Side-chain swaps in an antibody Fv against a Pseudoalteromonas DUF6916 family protein

Target, a DUF6916 family protein or one domain of it: MDILKREEIDSLINENLILIDPEGTQVELKVVEVESTILNGDEWDSFHVILEGTEAFHVPQGTYKFAHEKLGEIDMFMSPNSQTEYEIVVSRKRDA

Starting Fv, with VH and VL each numbered sequentially: VH: QVQLQESGPGLVKPSETLSLTCTVSGGSMRKSYFSWVRQPPGKGLEWIGYIHYKGYADYNPSLKSRLTISVDMSKSQFSLTLSSATAADTAVYYCARNDPGIPPPFLVYWGQGTLVTVSS VL: DIVMTQSPLSLPVTPGEPASISCRSSQSENPEFLEDFLAWYLQKPGQSPQLLIYLASVRASGVPDRFSGSGSGTDFTLKISRVEAEDVGVYYCMQALEIPYTFGQGTRLEIK

Every structure and effect on binding described here comes from computation, not experiment.

Round 1. What does VH Tyr56Ile + VL Tyr54Trp do to the starting design? Prediction: The variant is less likely to bind, by the model. At the start, VH Tyr56 lies against target His58, Pro80, Asn81 and Ser82, while VL Tyr54, a framework residue, only grazes target Leu39. The variant cannot be placed reliably on the target, so its contacts are unknown and neither swap can be singled out. The starting design remains the running best.

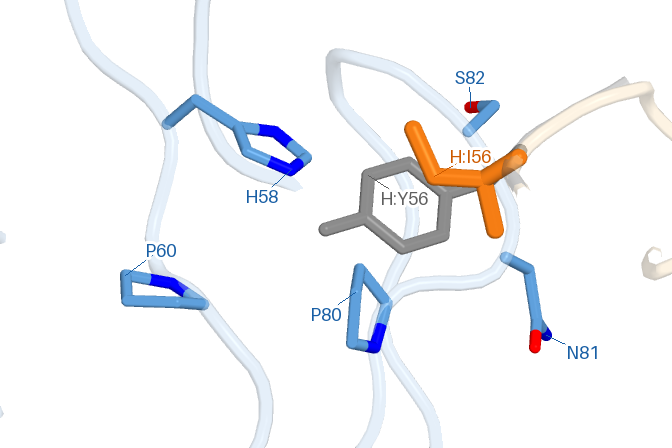
VH Tyr56Ile, with the old side chain in gray, the new one in orange, and target His58, Pro60, Pro80, Asn81 and Ser82 in blue. Here and below, any dashes link polar atoms that lie close in one sampled model; the discussion ignores those that don't recur across predictions.

Round 2. How does VL Phe33Thr + VL Leu55Met fare? Prediction: It comes out behind and is dropped. VL Phe33 in CDR-L1 rests on target Met1, Thr63 and Asp75, and VL Leu55 in CDR-L2 meets target Trp44 and Ser91. Threonine offers much less nonpolar surface than phenylalanine, and methionine is more flexible than leucine. Either might loosen the packing, but there is no dependable structure to check.

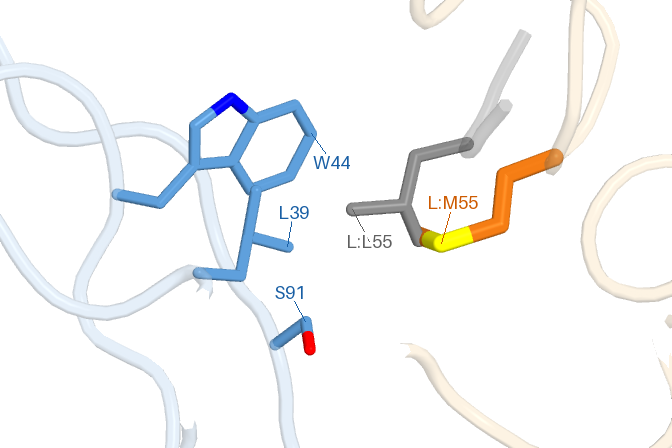
VL Leu55Met beside target Leu39, Trp44 and Ser91.

Round 3. What follows from VH Lys31Ile + VL Ser57Arg? Prediction: The pair is computed to be unfavorable, so the starting design stands. VH Lys31 in CDR-H1 forms a salt bridge with target Glu35, which isoleucine cannot do. In CDR-L2, a bulky cation replaces a serine that just brushes target Trp44. Losing the charge pair is a plausible cause, though the swaps are not separated and the new binding geometry is uncertain.

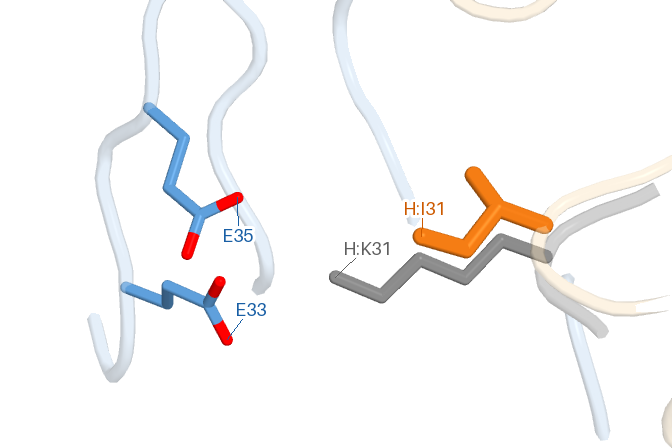
VH Lys31Ile with target Glu33 and Glu35.

Round 4. What about VL Asp36Met on its own? Prediction: The modelled interface improves, and the swap joins the running best. This CDR-L1 position makes only marginal contact with target Ser91 both before and after, so the contacts do not explain the gain. One possibility is that a neutral side chain costs less than a carboxylate to shield from water.

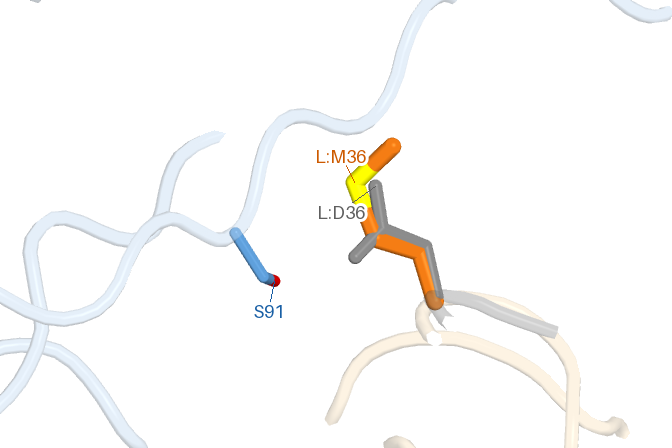
VL Asp36Met next to target Ser91.

Round 5. How does the running best respond to VH Tyr56Leu + VH Pro103Val? Prediction: The result is expected to be a far weaker binder and is discarded. VH Tyr56 in CDR-H2 has its earlier packing and a main-chain hydrogen bond to target Asn81, while VH Pro103 in CDR-H3 sits on target Leu39. Proline restricts the backbone, so replacing it may unsettle that loop. No trustworthy placement emerges, and either swap could be responsible.

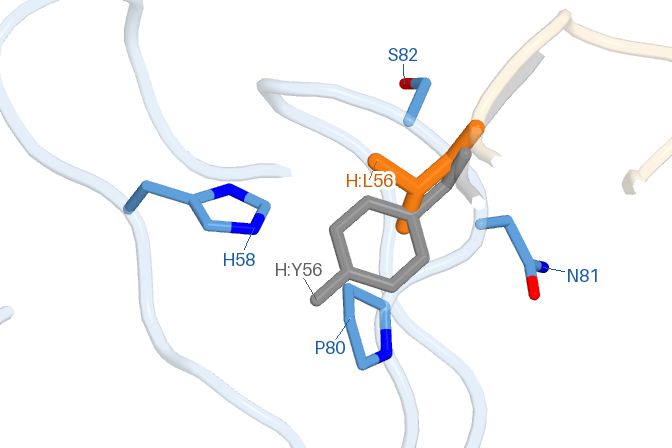
VH Tyr56Leu among target His58, Pro80, Asn81 and Ser82.

Round 6. What is the effect of VH His52Asp + VL Ser57Val? Prediction: Binding becomes much less likely, by the model, and neither swap is kept. VH His52 in CDR-H2 presses against target Asn81 and hydrogen-bonds to its side chain and backbone, whereas VL Ser57 hardly reaches target Trp44. Aspartate lacks histidine's ring and its ability to donate a hydrogen bond. That makes it the likelier culprit, although the variant yields no reliable complex to inspect.

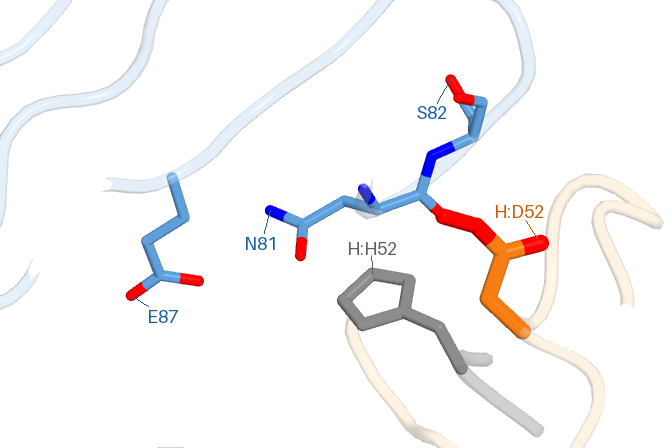
VH His52Asp with target Asn81, Ser82 and Glu87.

Round 7. Where does VH Tyr33Arg + VH Pro104Val lead? Prediction: It comes out ahead and becomes the running best. In CDR-H1, the tyrosine's hydrogen bond to target Asn81 gives way to one from arginine to target Ser79. In CDR-H3, the proline leans on target Val89, but valine finds no consistent partner here. Elsewhere, VL Glu32 no longer sits near the like-charged target Asp75. Reduced repulsion could contribute, but the credit cannot be divided between the swaps.

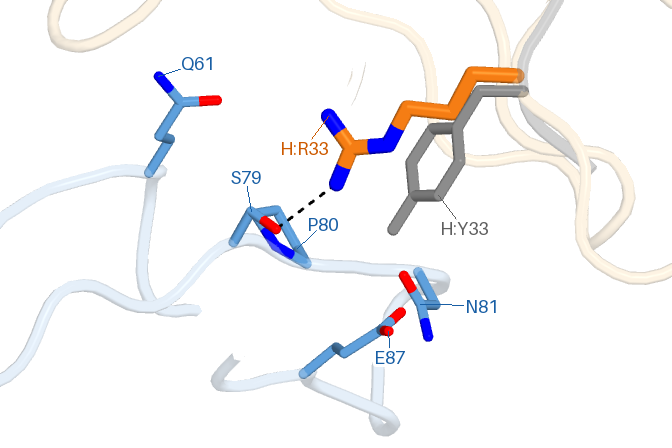
VH Tyr33Arg with target Gln61, Ser79, Pro80, Asn81 and Glu87.

Round 8. What happens with VH Tyr50Glu + VH Ile102Leu? Prediction: The combination is computed to be favorable, and both swaps are carried forward. These positions touch the target only lightly before and after, VH 50 near target Gln61 and VH 102 near target Ile38. However, VH Arg33 gains hydrogen bonds to target Asn81 and the Pro80 backbone, and VH Tyr56 trades its main-chain bond with target Asn81 for a hydrogen bond to target His58. The benefit may therefore be indirect, through the positioning of neighbours.

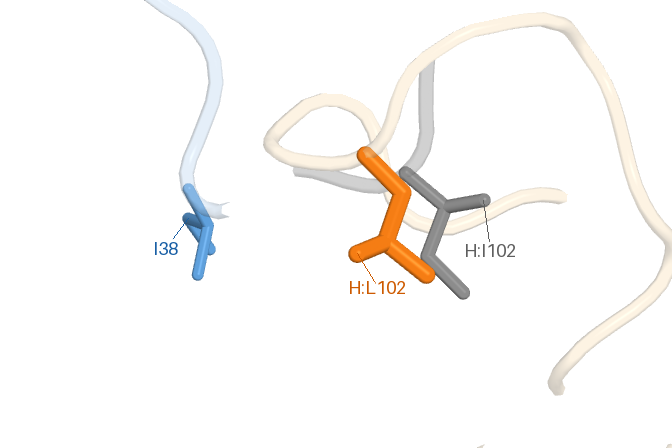
VH Ile102Leu beside target Ile38.

Round 9. How does VH Leu102Asn + VL Phe37Tyr compare? Prediction: The modelled interface deteriorates, and the running best is unchanged. VH Asn102 settles against target Ile38, and VL Tyr37 keeps the phenylalanine's contact with target Phe77. Some packing appears elsewhere, but VH Gly101 loses its main-chain hydrogen bond to target Ile38, VH Pro103 leaves target Leu39, and VH Arg33 releases target Ser79. The added packing apparently does not repay these losses.

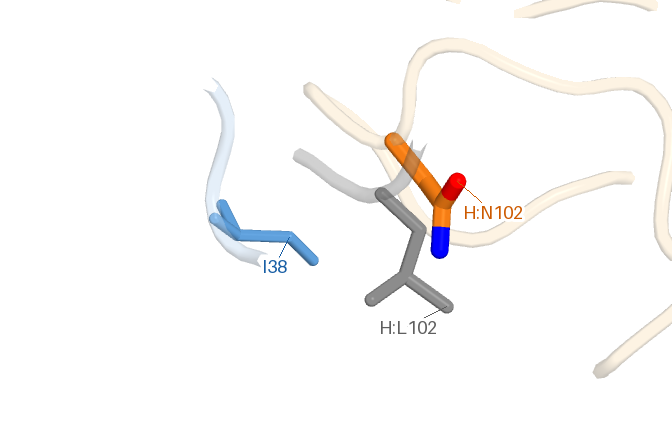
VH Leu102Asn beside target Ile38.

Round 10. What does VL Leu97Asn bring? Prediction: A weaker binder is expected, so leucine stays. In CDR-L3 it nestles against target Phe77, whereas asparagine only skims that ring and target Gln61. The hydrogen bond from VH Arg33 to target Ser79 also disappears. A polar amide is probably a poor substitute for a hydrocarbon on this aromatic surface.

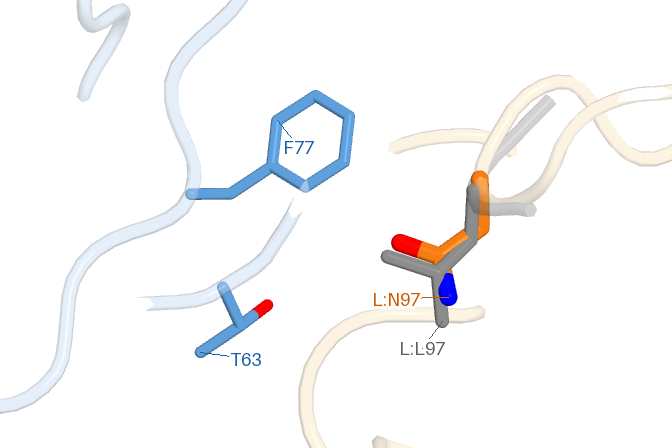
VL Leu97Asn with target Thr63 and Phe77.

Round 11. How does VH Arg33Ile play out? Prediction: It falls behind the running best and is set aside. Arginine hydrogen-bonds to target Ser79, Asn81 and the Pro80 backbone, while isoleucine holds no lasting contact. Since the original tyrosine also forms hydrogen bonds here, the position seems to call for a long side chain with a polar tip.

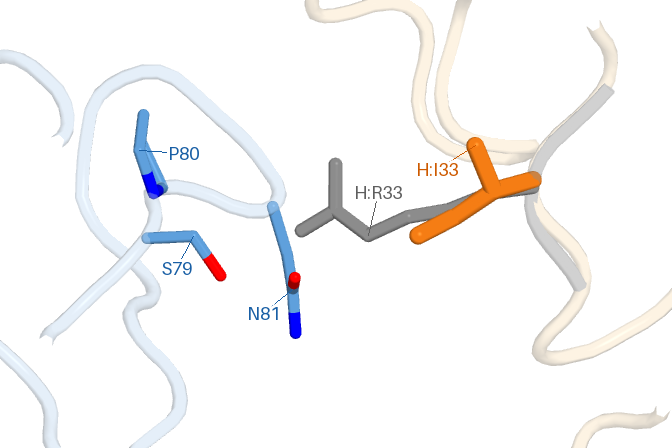
VH Arg33Ile with target Ser79, Pro80 and Asn81.

Round 12. What comes of VH His52Ile? Prediction: The swap is computed to be strongly unfavorable, and histidine is retained. Isoleucine still lies against target Asn81 but makes none of histidine's hydrogen bonds. VH Arg33 also loses its bond to the target Pro80 backbone, and VL Phe33 and VL Ile99 come away from target Asp75 and Gln61, respectively. Together with round 6, this suggests that neither bulk nor polarity alone replaces histidine's particular bonding geometry.

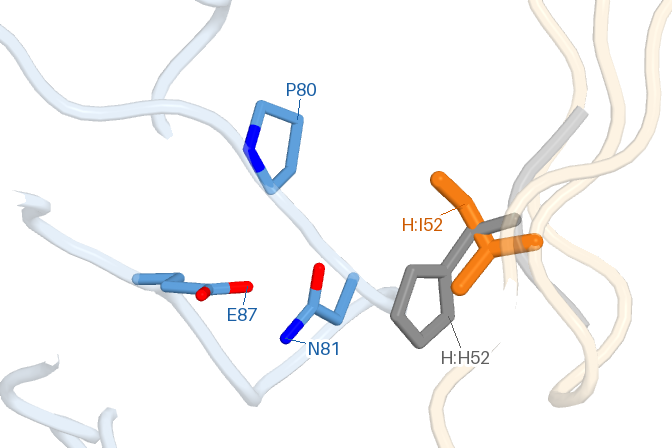
VH His52Ile with target Pro80, Asn81 and Glu87.

Round 13. What does VH Asp58Tyr do? Prediction: The design is less likely to bind, by the model, and is not adopted. The CDR-H2 aspartate scarcely meets target Gln61, whereas tyrosine covers target Gln61 and Pro80 and hydrogen-bonds to the Pro80 backbone. Yet VH Arg33 loses its bonds to target Ser79 and Pro80, and VL Phe33 parts from target Asp75. The large ring may gain its contacts at the arginine's expense.

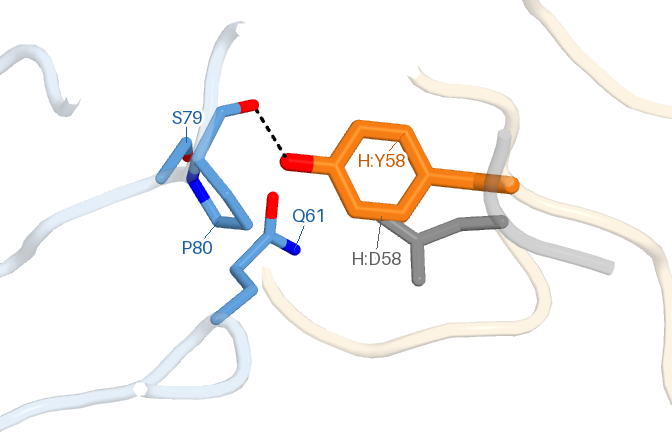
VH Asp58Tyr with target Gln61, Ser79 and Pro80.

Round 14. What does VH Asp58His do? Prediction: This variant is expected to be a stronger binder and takes over as the running best. Histidine also rests on target Gln61 and Pro80, and VH Arg33 again loses its bond to target Pro80, but it keeps target Ser79. VH Tyr56 regains its main-chain bond to target Asn81, and VL Met36 reaches target Val89. A ring smaller than tyrosine's seems to add packing with less disturbance.

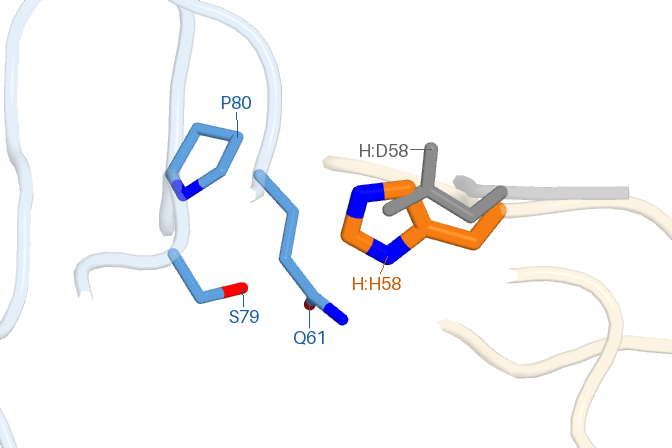
VH Asp58His with target Gln61, Ser79 and Pro80.

Round 15. How does VH Tyr56Gly turn out? Prediction: It comes out about level, and the running best keeps tyrosine. Glycine preserves the main-chain bond to target Asn81 but gives up the hydrogen bond to target His58 and all the ring's packing. VL Met36 also slips off target Val89. The contacts do not explain why this costs so little, but the result cautions against blaming rounds 1 and 5 simply on the missing ring.

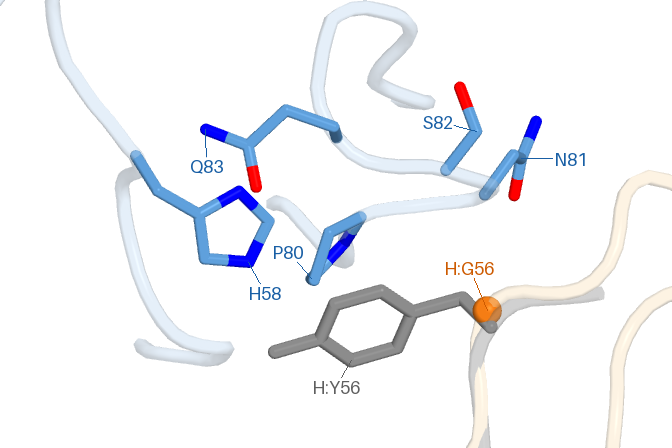
VH Tyr56Gly among target His58, Pro80, Asn81, Ser82 and Gln83.

The best design overall is that of round 14, which comes out far ahead of the start in the prediction. It carries VH Tyr33Arg + VH Tyr50Glu + VH Asp58His + VH Ile102Leu + VH Pro104Val + VL Asp36Met, and its interface is modelled with confidence.

Final Fv: VH: QVQLQESGPGLVKPSETLSLTCTVSGGSMRKSRFSWVRQPPGKGLEWIGEIHYKGYAHYNPSLKSRLTISVDMSKSQFSLTLSSATAADTAVYYCARNDPGLPVPFLVYWGQGTLVTVSS VL: DIVMTQSPLSLPVTPGEPASISCRSSQSENPEFLEMFLAWYLQKPGQSPQLLIYLASVRASGVPDRFSGSGSGTDFTLKISRVEAEDVGVYYCMQALEIPYTFGQGTRLEIK

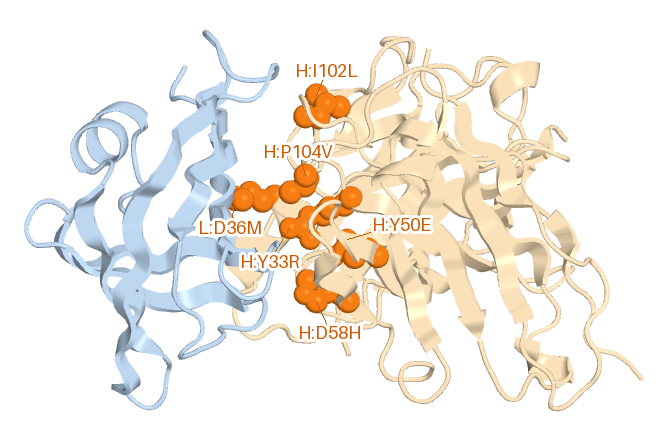
The whole final complex, with the target in pale blue, the binder in pale orange, and side chains that differ from the start as orange spheres.

What does this target want from a binder? The predictions chiefly favor hydrogen bonds around target Ser79 and Asn81, supplied by histidine at VH 52 and a long donor such as arginine at VH 33. Beside them, histidine at VH 58 suits target Gln61 and Pro80, while the ring at VH 56 appears dispensable in the final setting.

They also favor nonpolar side chains on the target's strands: leucine at VL 97 against target Phe77, and methionine at VL 36, which in the final model lies along target Val89, Val90 and Ser91. Other modelled contacts are not tested in isolation. VL Phe33 and Phe37 meet target Phe77, VL Leu55 meets target Trp44, and VH Lys31 and Lys54 pair with target Glu35 and Glu85, respectively. VH residues 101 to 104 bond to the target Ile38 backbone and cover target Ile38, Leu39 and Val89.

The predictions argue against isoleucine at VH 33 or 52, asparagine at VL 97 and tyrosine at VH 58, and they suggest caution whenever new packing displaces a neighbour's hydrogen bonds.